# Mutating a nanobody against a 4'-phosphopantetheinyl transferase domain

The target was a 4'-phosphopantetheinyl transferase domain-containing protein from Comamonadaceae.

Target sequence: MSRATLQDALQHHFGCDANAVSIETASGNAPVVKVGRQRVHVSFSYEKDWAFIALDMHSPIGIDVTFINHEAEWLEECVRVAKDFLPPAISRKIEGLAGLERATAFAEEWALHEAKLKCMGLPLQEWTSELEVRLSGMRSGSLGDIEGFMVAYARKVN

Starting nanobody, numbered sequentially: DVQLVESGGGLVQAGGSLRLSCAASGFTFNVDYPYWGRQAPGKGREWVSGIFDSLDIMAYASSVKGRFTISRDNAKNTLYLQMNNLKPEDTALYYCARRVREGGKTRTYWGQGTQVTVSS

Structure prediction before any mutation:
């Protein structure tokens, strides 16, 4: 998302003029956003033709958009991906599903996982018990199927 | 009964602005996400923008990001779409929709739409 686009969205959301919004970007880091003197935590996700912006006034936030892919080859491959990167109980659930139900479940669980990683500033990595601990204590949820995409968010619990 | 009534459409020249409104009645917003969609002549419905107000999450189709801004006024129970720098390809019937969870079920409600026509 361009800086100008983020600027306009923040001005409209908070009902303030351009002088109240400060956006600083650094290579490889989430932008630092302030409205007045208040830090605003932001997260972005892009998928095909969509852009999502999540805001939180108090703590880091992550958002992720994942395409619901039900092509036959992907339905086989997504089980292997789940086994590598998602909790074992979740990968077993996905393996036990078929067709669109599997595709939907994978997209939802993947979006939740990616949102948590973004919230913590962690790169994608294979699932371990250490990662499980690092991602614990978060509030997260699915925003449901939006035009063939699953959308999820994650926030740290205060 | 649940109603969604769009207004604010019209004819505008390219580069112009319009503000669409969607007034909601017969319900309260609980665990839902209102959104704007549009349908251009000869095309399928396109999701444009949504807001998850209780979560401070806004979403935009890439075709409209930077030009359109979604907002909501809770006191008026009204959803807005501010459209700036309008282009002929934005010509469409614009409608609002919302999904609401009641008793563990999800229901979707649609407005009738308001026409936006952008002349070149």

All structures and binding effects here came from computation, not experiment.

## Round 1

Mutating tyrosine 33 to methionine, aspartate 56 to leucine, isoleucine 57 to phenylalanine and methionine 58 to isoleucine made the nanobody rank lower. Originally, binder Asp56 and Met58 in CDR2 paired their backbones with a target strand, while Ile57 lay against target Ala54, Ile63, Leu143 and Tyr153. A phenyl ring may have crowded that hydrophobic patch, but the mutant could not be placed reliably, and no mutation could be singled out.

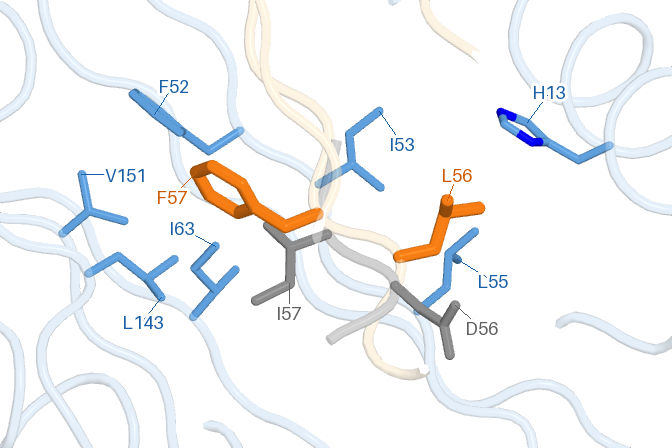
Isoleucine 57 to phenylalanine and aspartate 56 to leucine, old side chains gray and new orange, with target Leu55, Ile63 and Leu143 in blue. Dashes in these pictures mark polar contacts in a single prediction; the description keeps to bonds found in a majority of the models.

## Round 2

With threonine 108 to isoleucine, the modelled interaction got weaker. This CDR3 threonine had no persistent target contact and the mutant's placement was uncertain, so the contacts offered no explanation.

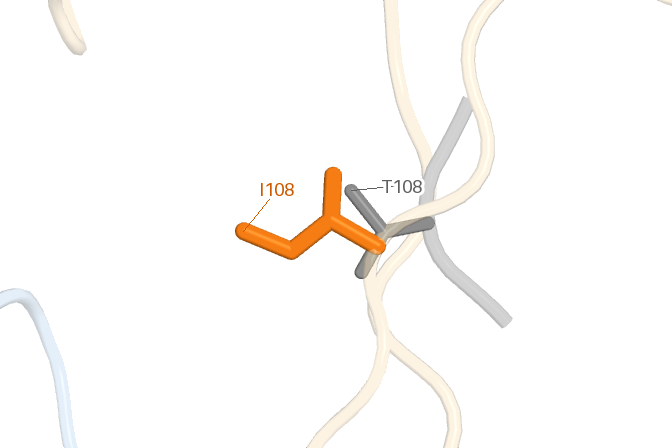
Threonine 108 to isoleucine, with no target residue near enough to draw.

## Round 3

Aspartate 56 to glycine ranked lower than the incumbent. The aspartate had rested on target Leu55 and shared a backbone hydrogen bond with it. Glycine may have loosened this segment in the starting loop, though there was no dependable model to check.

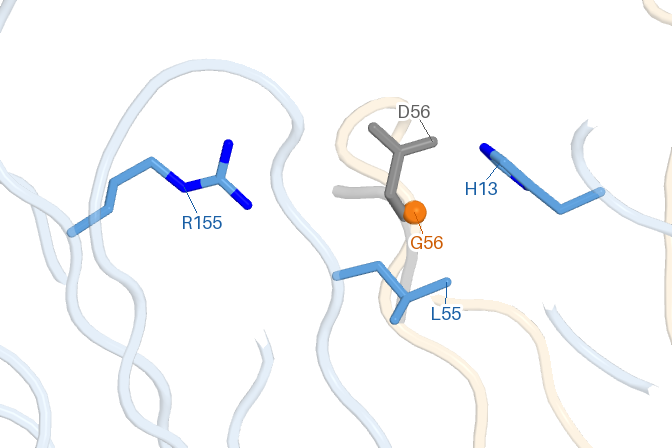
Aspartate 56 to glycine, near target His13, Leu55 and Arg155.

## Round 4

Aspartate 56 to glutamate left the ranking essentially unchanged. The longer side chain reached target His13 and both contacts with target Leu55 survived, but without evident benefit. The starting design remained the incumbent.

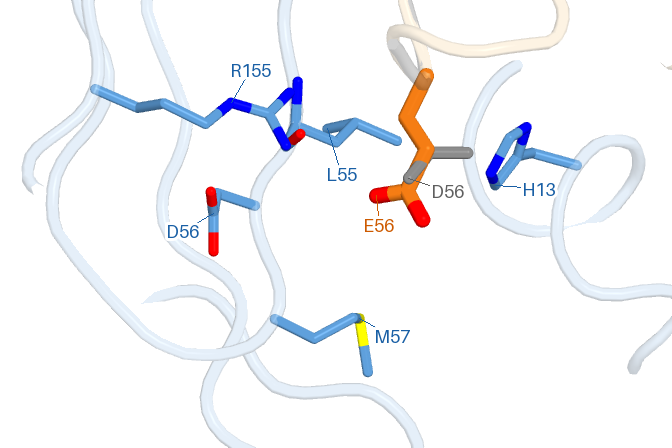
Aspartate 56 to glutamate, beside target His13 and Leu55.

## Round 5

Tyrosine 33 to methionine, proline 34 to methionine, phenylalanine 52 to asparagine and aspartate 56 to glycine together made the modelled interaction much stronger. All four were carried forward.

Binder Met33 settled on target Leu143, which the tyrosine had only grazed, while Asn52 gave up most of the phenylalanine's contact with target Leu143 and Ile146. Binder Gly56 kept the backbone pairing, and Met34 made no lasting contact. Elsewhere, binder Tyr35 and Ala59 gained packing on target Ile146 and Trp50, respectively, and binder Asp53 hydrogen-bonded to target His13. Removing the phenyl ring plausibly let CDR1 approach, although the credit belonged to the whole set. Glycine 56, unfavorable alone, was acceptable in this company.

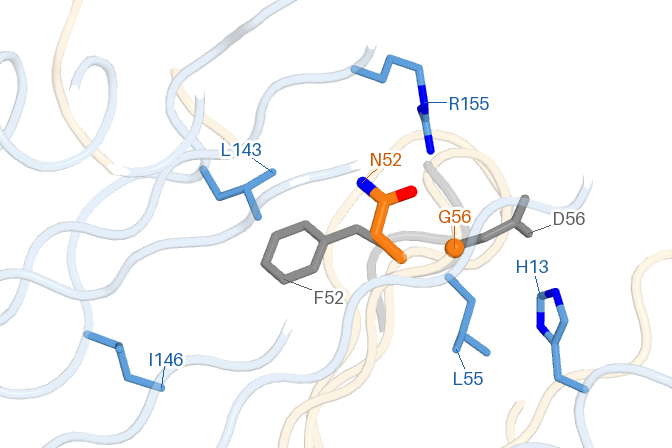
Aspartate 56 to glycine and phenylalanine 52 to asparagine, with target Leu55, Leu143 and Ile146.

## Round 6

The combination of tyrosine 35 to phenylalanine, leucine 55 to aspartate, glycine 56 to tryptophan and arginine 101 to histidine ranked far lower. Binder Phe35 and Trp56 preserved their predecessors' contacts. Binder Asp55, however, lost target Tyr153 and Arg155, and His101 lost the salt bridge to target Glu108 and the packing on Gly144. Those losses were the likelier causes: a carboxylate is a poor substitute for leucine against an aromatic ring, and histidine is shorter than arginine and mostly neutral.

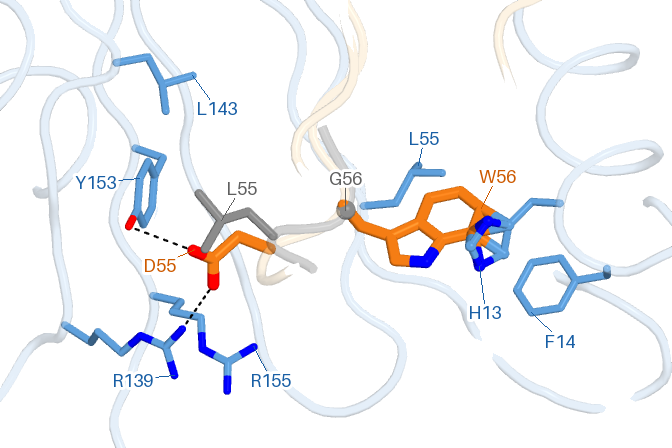
Glycine 56 to tryptophan and leucine 55 to aspartate, with target His13, Tyr153 and Arg155.

## Round 7

After leucine 55 to phenylalanine, glycine 56 to glutamate, alanine 59 to leucine and arginine 99 to methionine, the modelled interaction was much weaker. Binder Phe55 reached target Arg139, and Glu56 hydrogen-bonded to target His13. But Met99 could not replace the arginine's hydrogen bond to the target Asp145 backbone, and binder Trp47 and Ile57 came away from target Ile146 and Ile63, respectively. The new contacts apparently did not compensate.

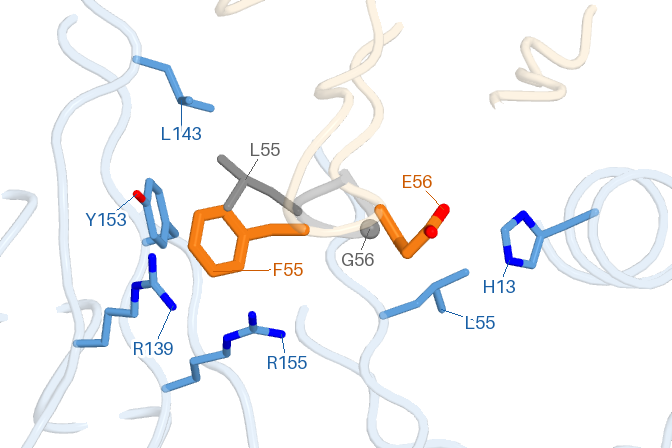
Leucine 55 to phenylalanine and glycine 56 to glutamate, with target His13, Arg139 and Tyr153.

## Round 8

Asparagine 52 to histidine ranked higher and became the incumbent. Like asparagine, histidine only brushed target Leu143, and the hydrogen bonds from binder Asp53 to target His13 and binder Leu55 to target Arg155 disappeared. The contacts did not account for the gain.

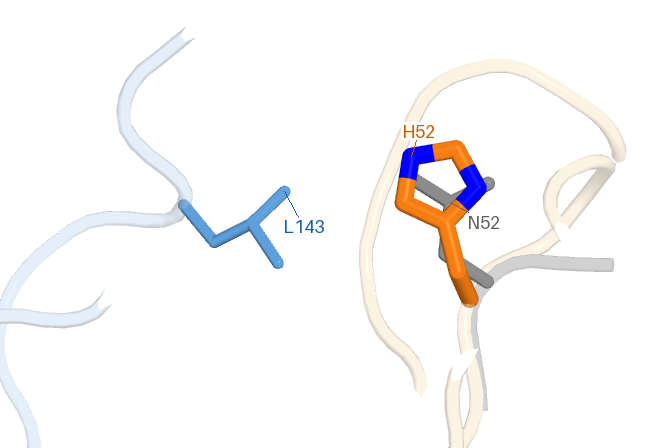
Asparagine 52 to histidine, next to target Leu143.

## Round 9

Reverting histidine 52 to phenylalanine weakened the modelled interaction. The ring packed against target Phe52, Leu143 and Ile146, and the binder's Arg99 and Arg101 gained hydrogen bonds to the target backbone. Yet binder Tyr35 left target Ile146, and binder Trp47 lost its backbone hydrogen bond to target Glu147. Closer packing at position 52 seemed to come at its neighbors' expense.

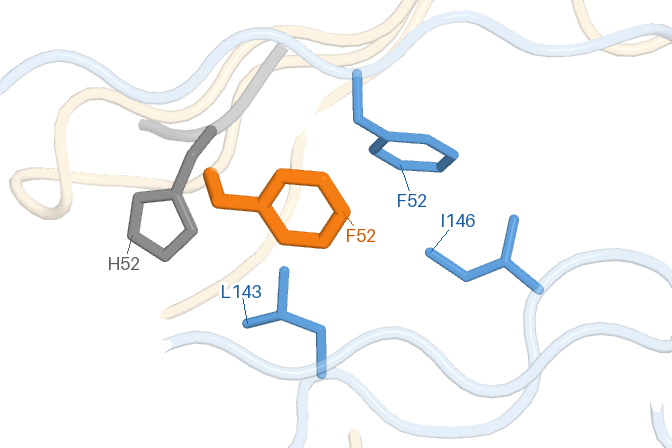
Histidine 52 to phenylalanine, with target Phe52, Leu143 and Ile146.

## Round 10

A variant carrying histidine 52 to leucine, aspartate 53 to valine, arginine 101 to threonine and threonine 106 to valine ranked far lower. No trustworthy binding geometry emerged. In the incumbent, only Arg101 among these residues had substantial target contacts, so removing its salt bridge to target Glu108 was a reasonable but unproven suspect.

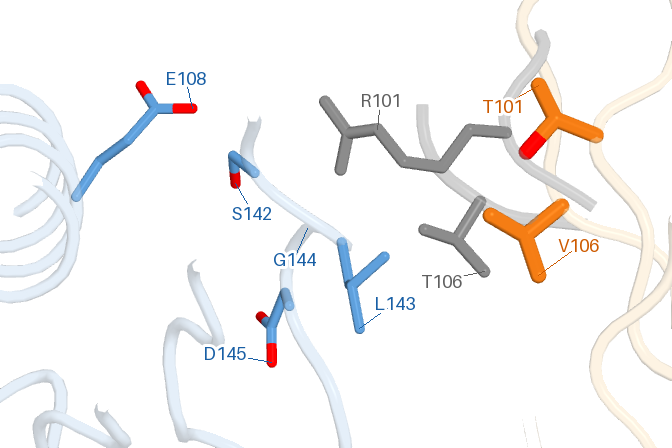
Arginine 101 to threonine and threonine 106 to valine, with target Glu108, Gly144 and Asp145.

## Round 11

Asparagine 30 to threonine, valine 31 to glutamate, histidine 52 to lysine and threonine 106 to valine gave a much weaker modelled interaction. Of the new residues, only Lys52 engaged the target, at Leu143. Binder Tyr35 and Trp47 both lost target Ile146, which may have outweighed small gains elsewhere, such as binder Lys65 meeting target Ala51.

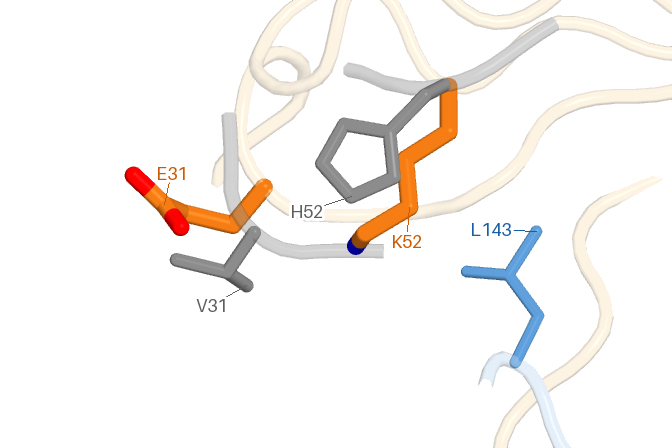
Histidine 52 to lysine and valine 31 to glutamate, with target Leu143.

## Round 12

With tyrosine 35 to isoleucine, glycine 56 to glutamine, methionine 58 to valine and alanine 59 to isoleucine, the design ranked far lower. The backbone pairing held, but binder Ile35 no longer reached target Ile146, and Val58 exchanged methionine's contacts with target Ala9 and Leu55 for Ile53. Binder Tyr60 and Thr69 also lost their packing on target Thr5 and Asp8, suggesting a poorer fit against that helix.

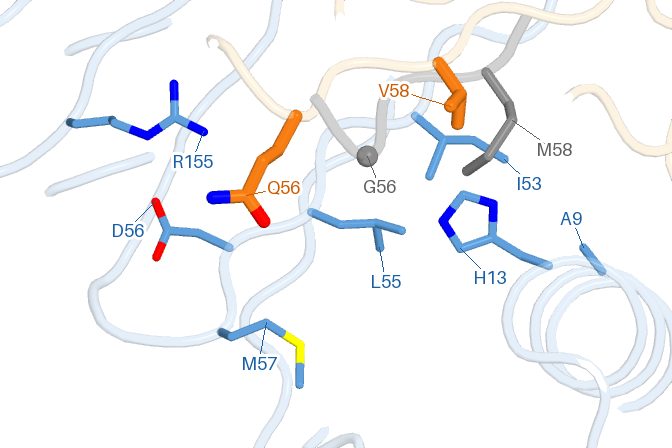
Methionine 58 to valine and glycine 56 to glutamine, with target Ala9, Ile53 and Leu55.

## Round 13

Tyrosine 35 to leucine, glycine 56 to arginine, isoleucine 57 to asparagine and alanine 59 to phenylalanine greatly weakened the modelled interaction. The resulting complex was too uncertain to interpret. Polar asparagine probably suited the hydrophobic site of binder Ile57 poorly, and phenylalanine may have been too large where binder Ala59 had met target Trp50 and Phe52.

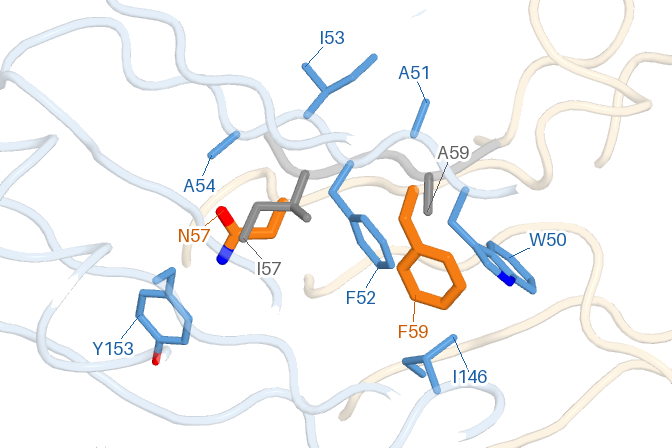
Isoleucine 57 to asparagine and alanine 59 to phenylalanine, with target Trp50, Phe52, Ala54 and Tyr153.

## Round 14

Combining valine 31 to serine, histidine 52 to tyrosine, aspartate 53 to valine and arginine 101 to threonine ranked far below the incumbent. Binder Tyr52 leaned on target Leu143, while Tyr35 and Trp47 lost target Ile146. Binder Thr101 gave up the salt bridge to target Glu108. Either disruption could have contributed.

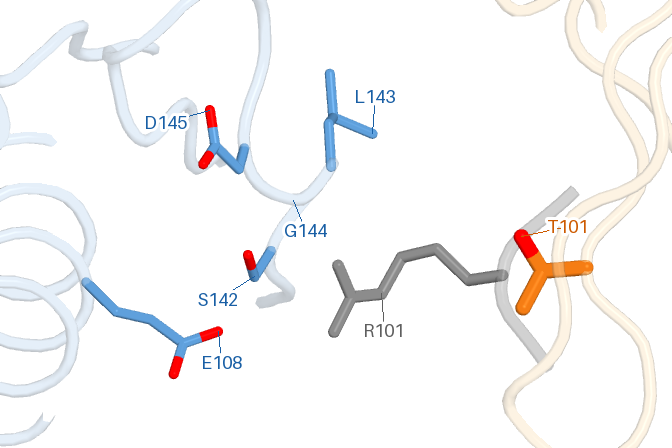
Arginine 101 to threonine, near target Glu108 and Gly144.

## Round 15

On its own, histidine 52 to lysine made the modelled interaction much weaker. Lysine pressed on target Leu143, binder Tyr35 and Trp47 again lost target Ile146, and Trp47's backbone hydrogen bond to target Glu147 went too. A charge beside this hydrophobic patch was probably costly, and this mutation could have sufficed for the drop in round 11.

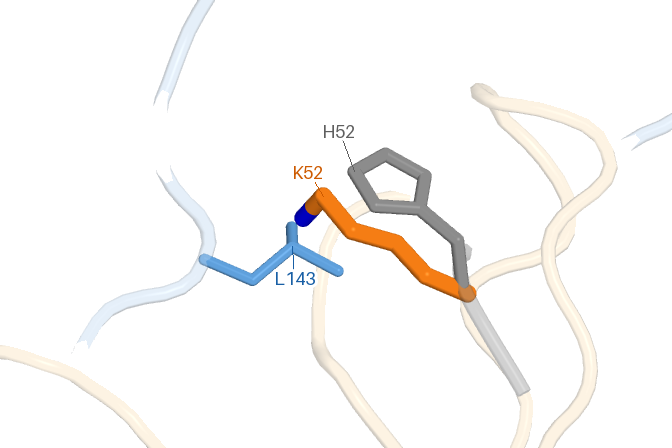
Histidine 52 to lysine, beside target Leu143.

## The final design and what the predictions favored

The round 8 design was the best, ranking far higher than the start, with a moderately confident predicted interface. It carried tyrosine 33 to methionine, proline 34 to methionine, phenylalanine 52 to histidine and aspartate 56 to glycine.

Final sequence: DVQLVESGGGLVQAGGSLRLSCAASGFTFNVDMMYWGRQAPGKGREWVSGIHDSLGIMAYASSVKGRFTISRDNAKNTLYLQMNNLKPEDTALYYCARRVREGGKTRTYWGQGTQVTVSS

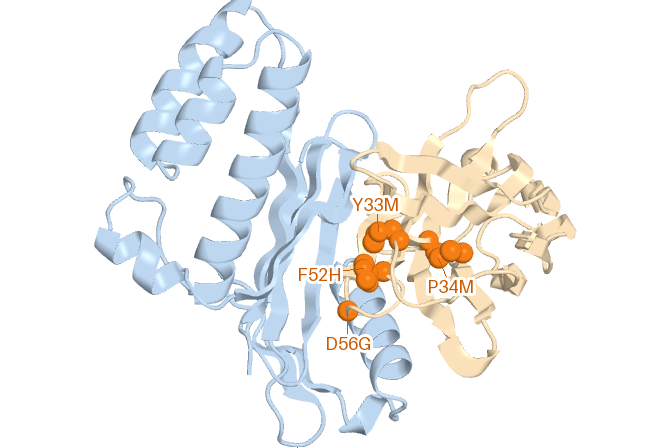
The final complex, target pale blue and binder pale orange, with side chains that differ from the start as orange spheres.

The predictions favored a binder that paired the backbones of Gly56, Met58, Tyr60 and Ser62 with target Leu55, Ile53, Ala51 and Asp49. Along that stretch they favored the binder's aliphatic Leu55 and Ile57, long Met58 and small Ala59, although these were only changed in combinations. Binder Met33, Tyr35 and Trp47 covered target Leu143 and Ile146, while binder Arg99 and Arg101 supplied long, positive side chains for the target's Asp145 backbone and Glu108.

The clearest preference was for a lightly touching histidine at binder position 52, over asparagine, phenylalanine and especially lysine. Combinations that removed Arg99 or Arg101 or replaced Ile57 were disfavored, as were new contacts that came at the cost of packing on target Ile146.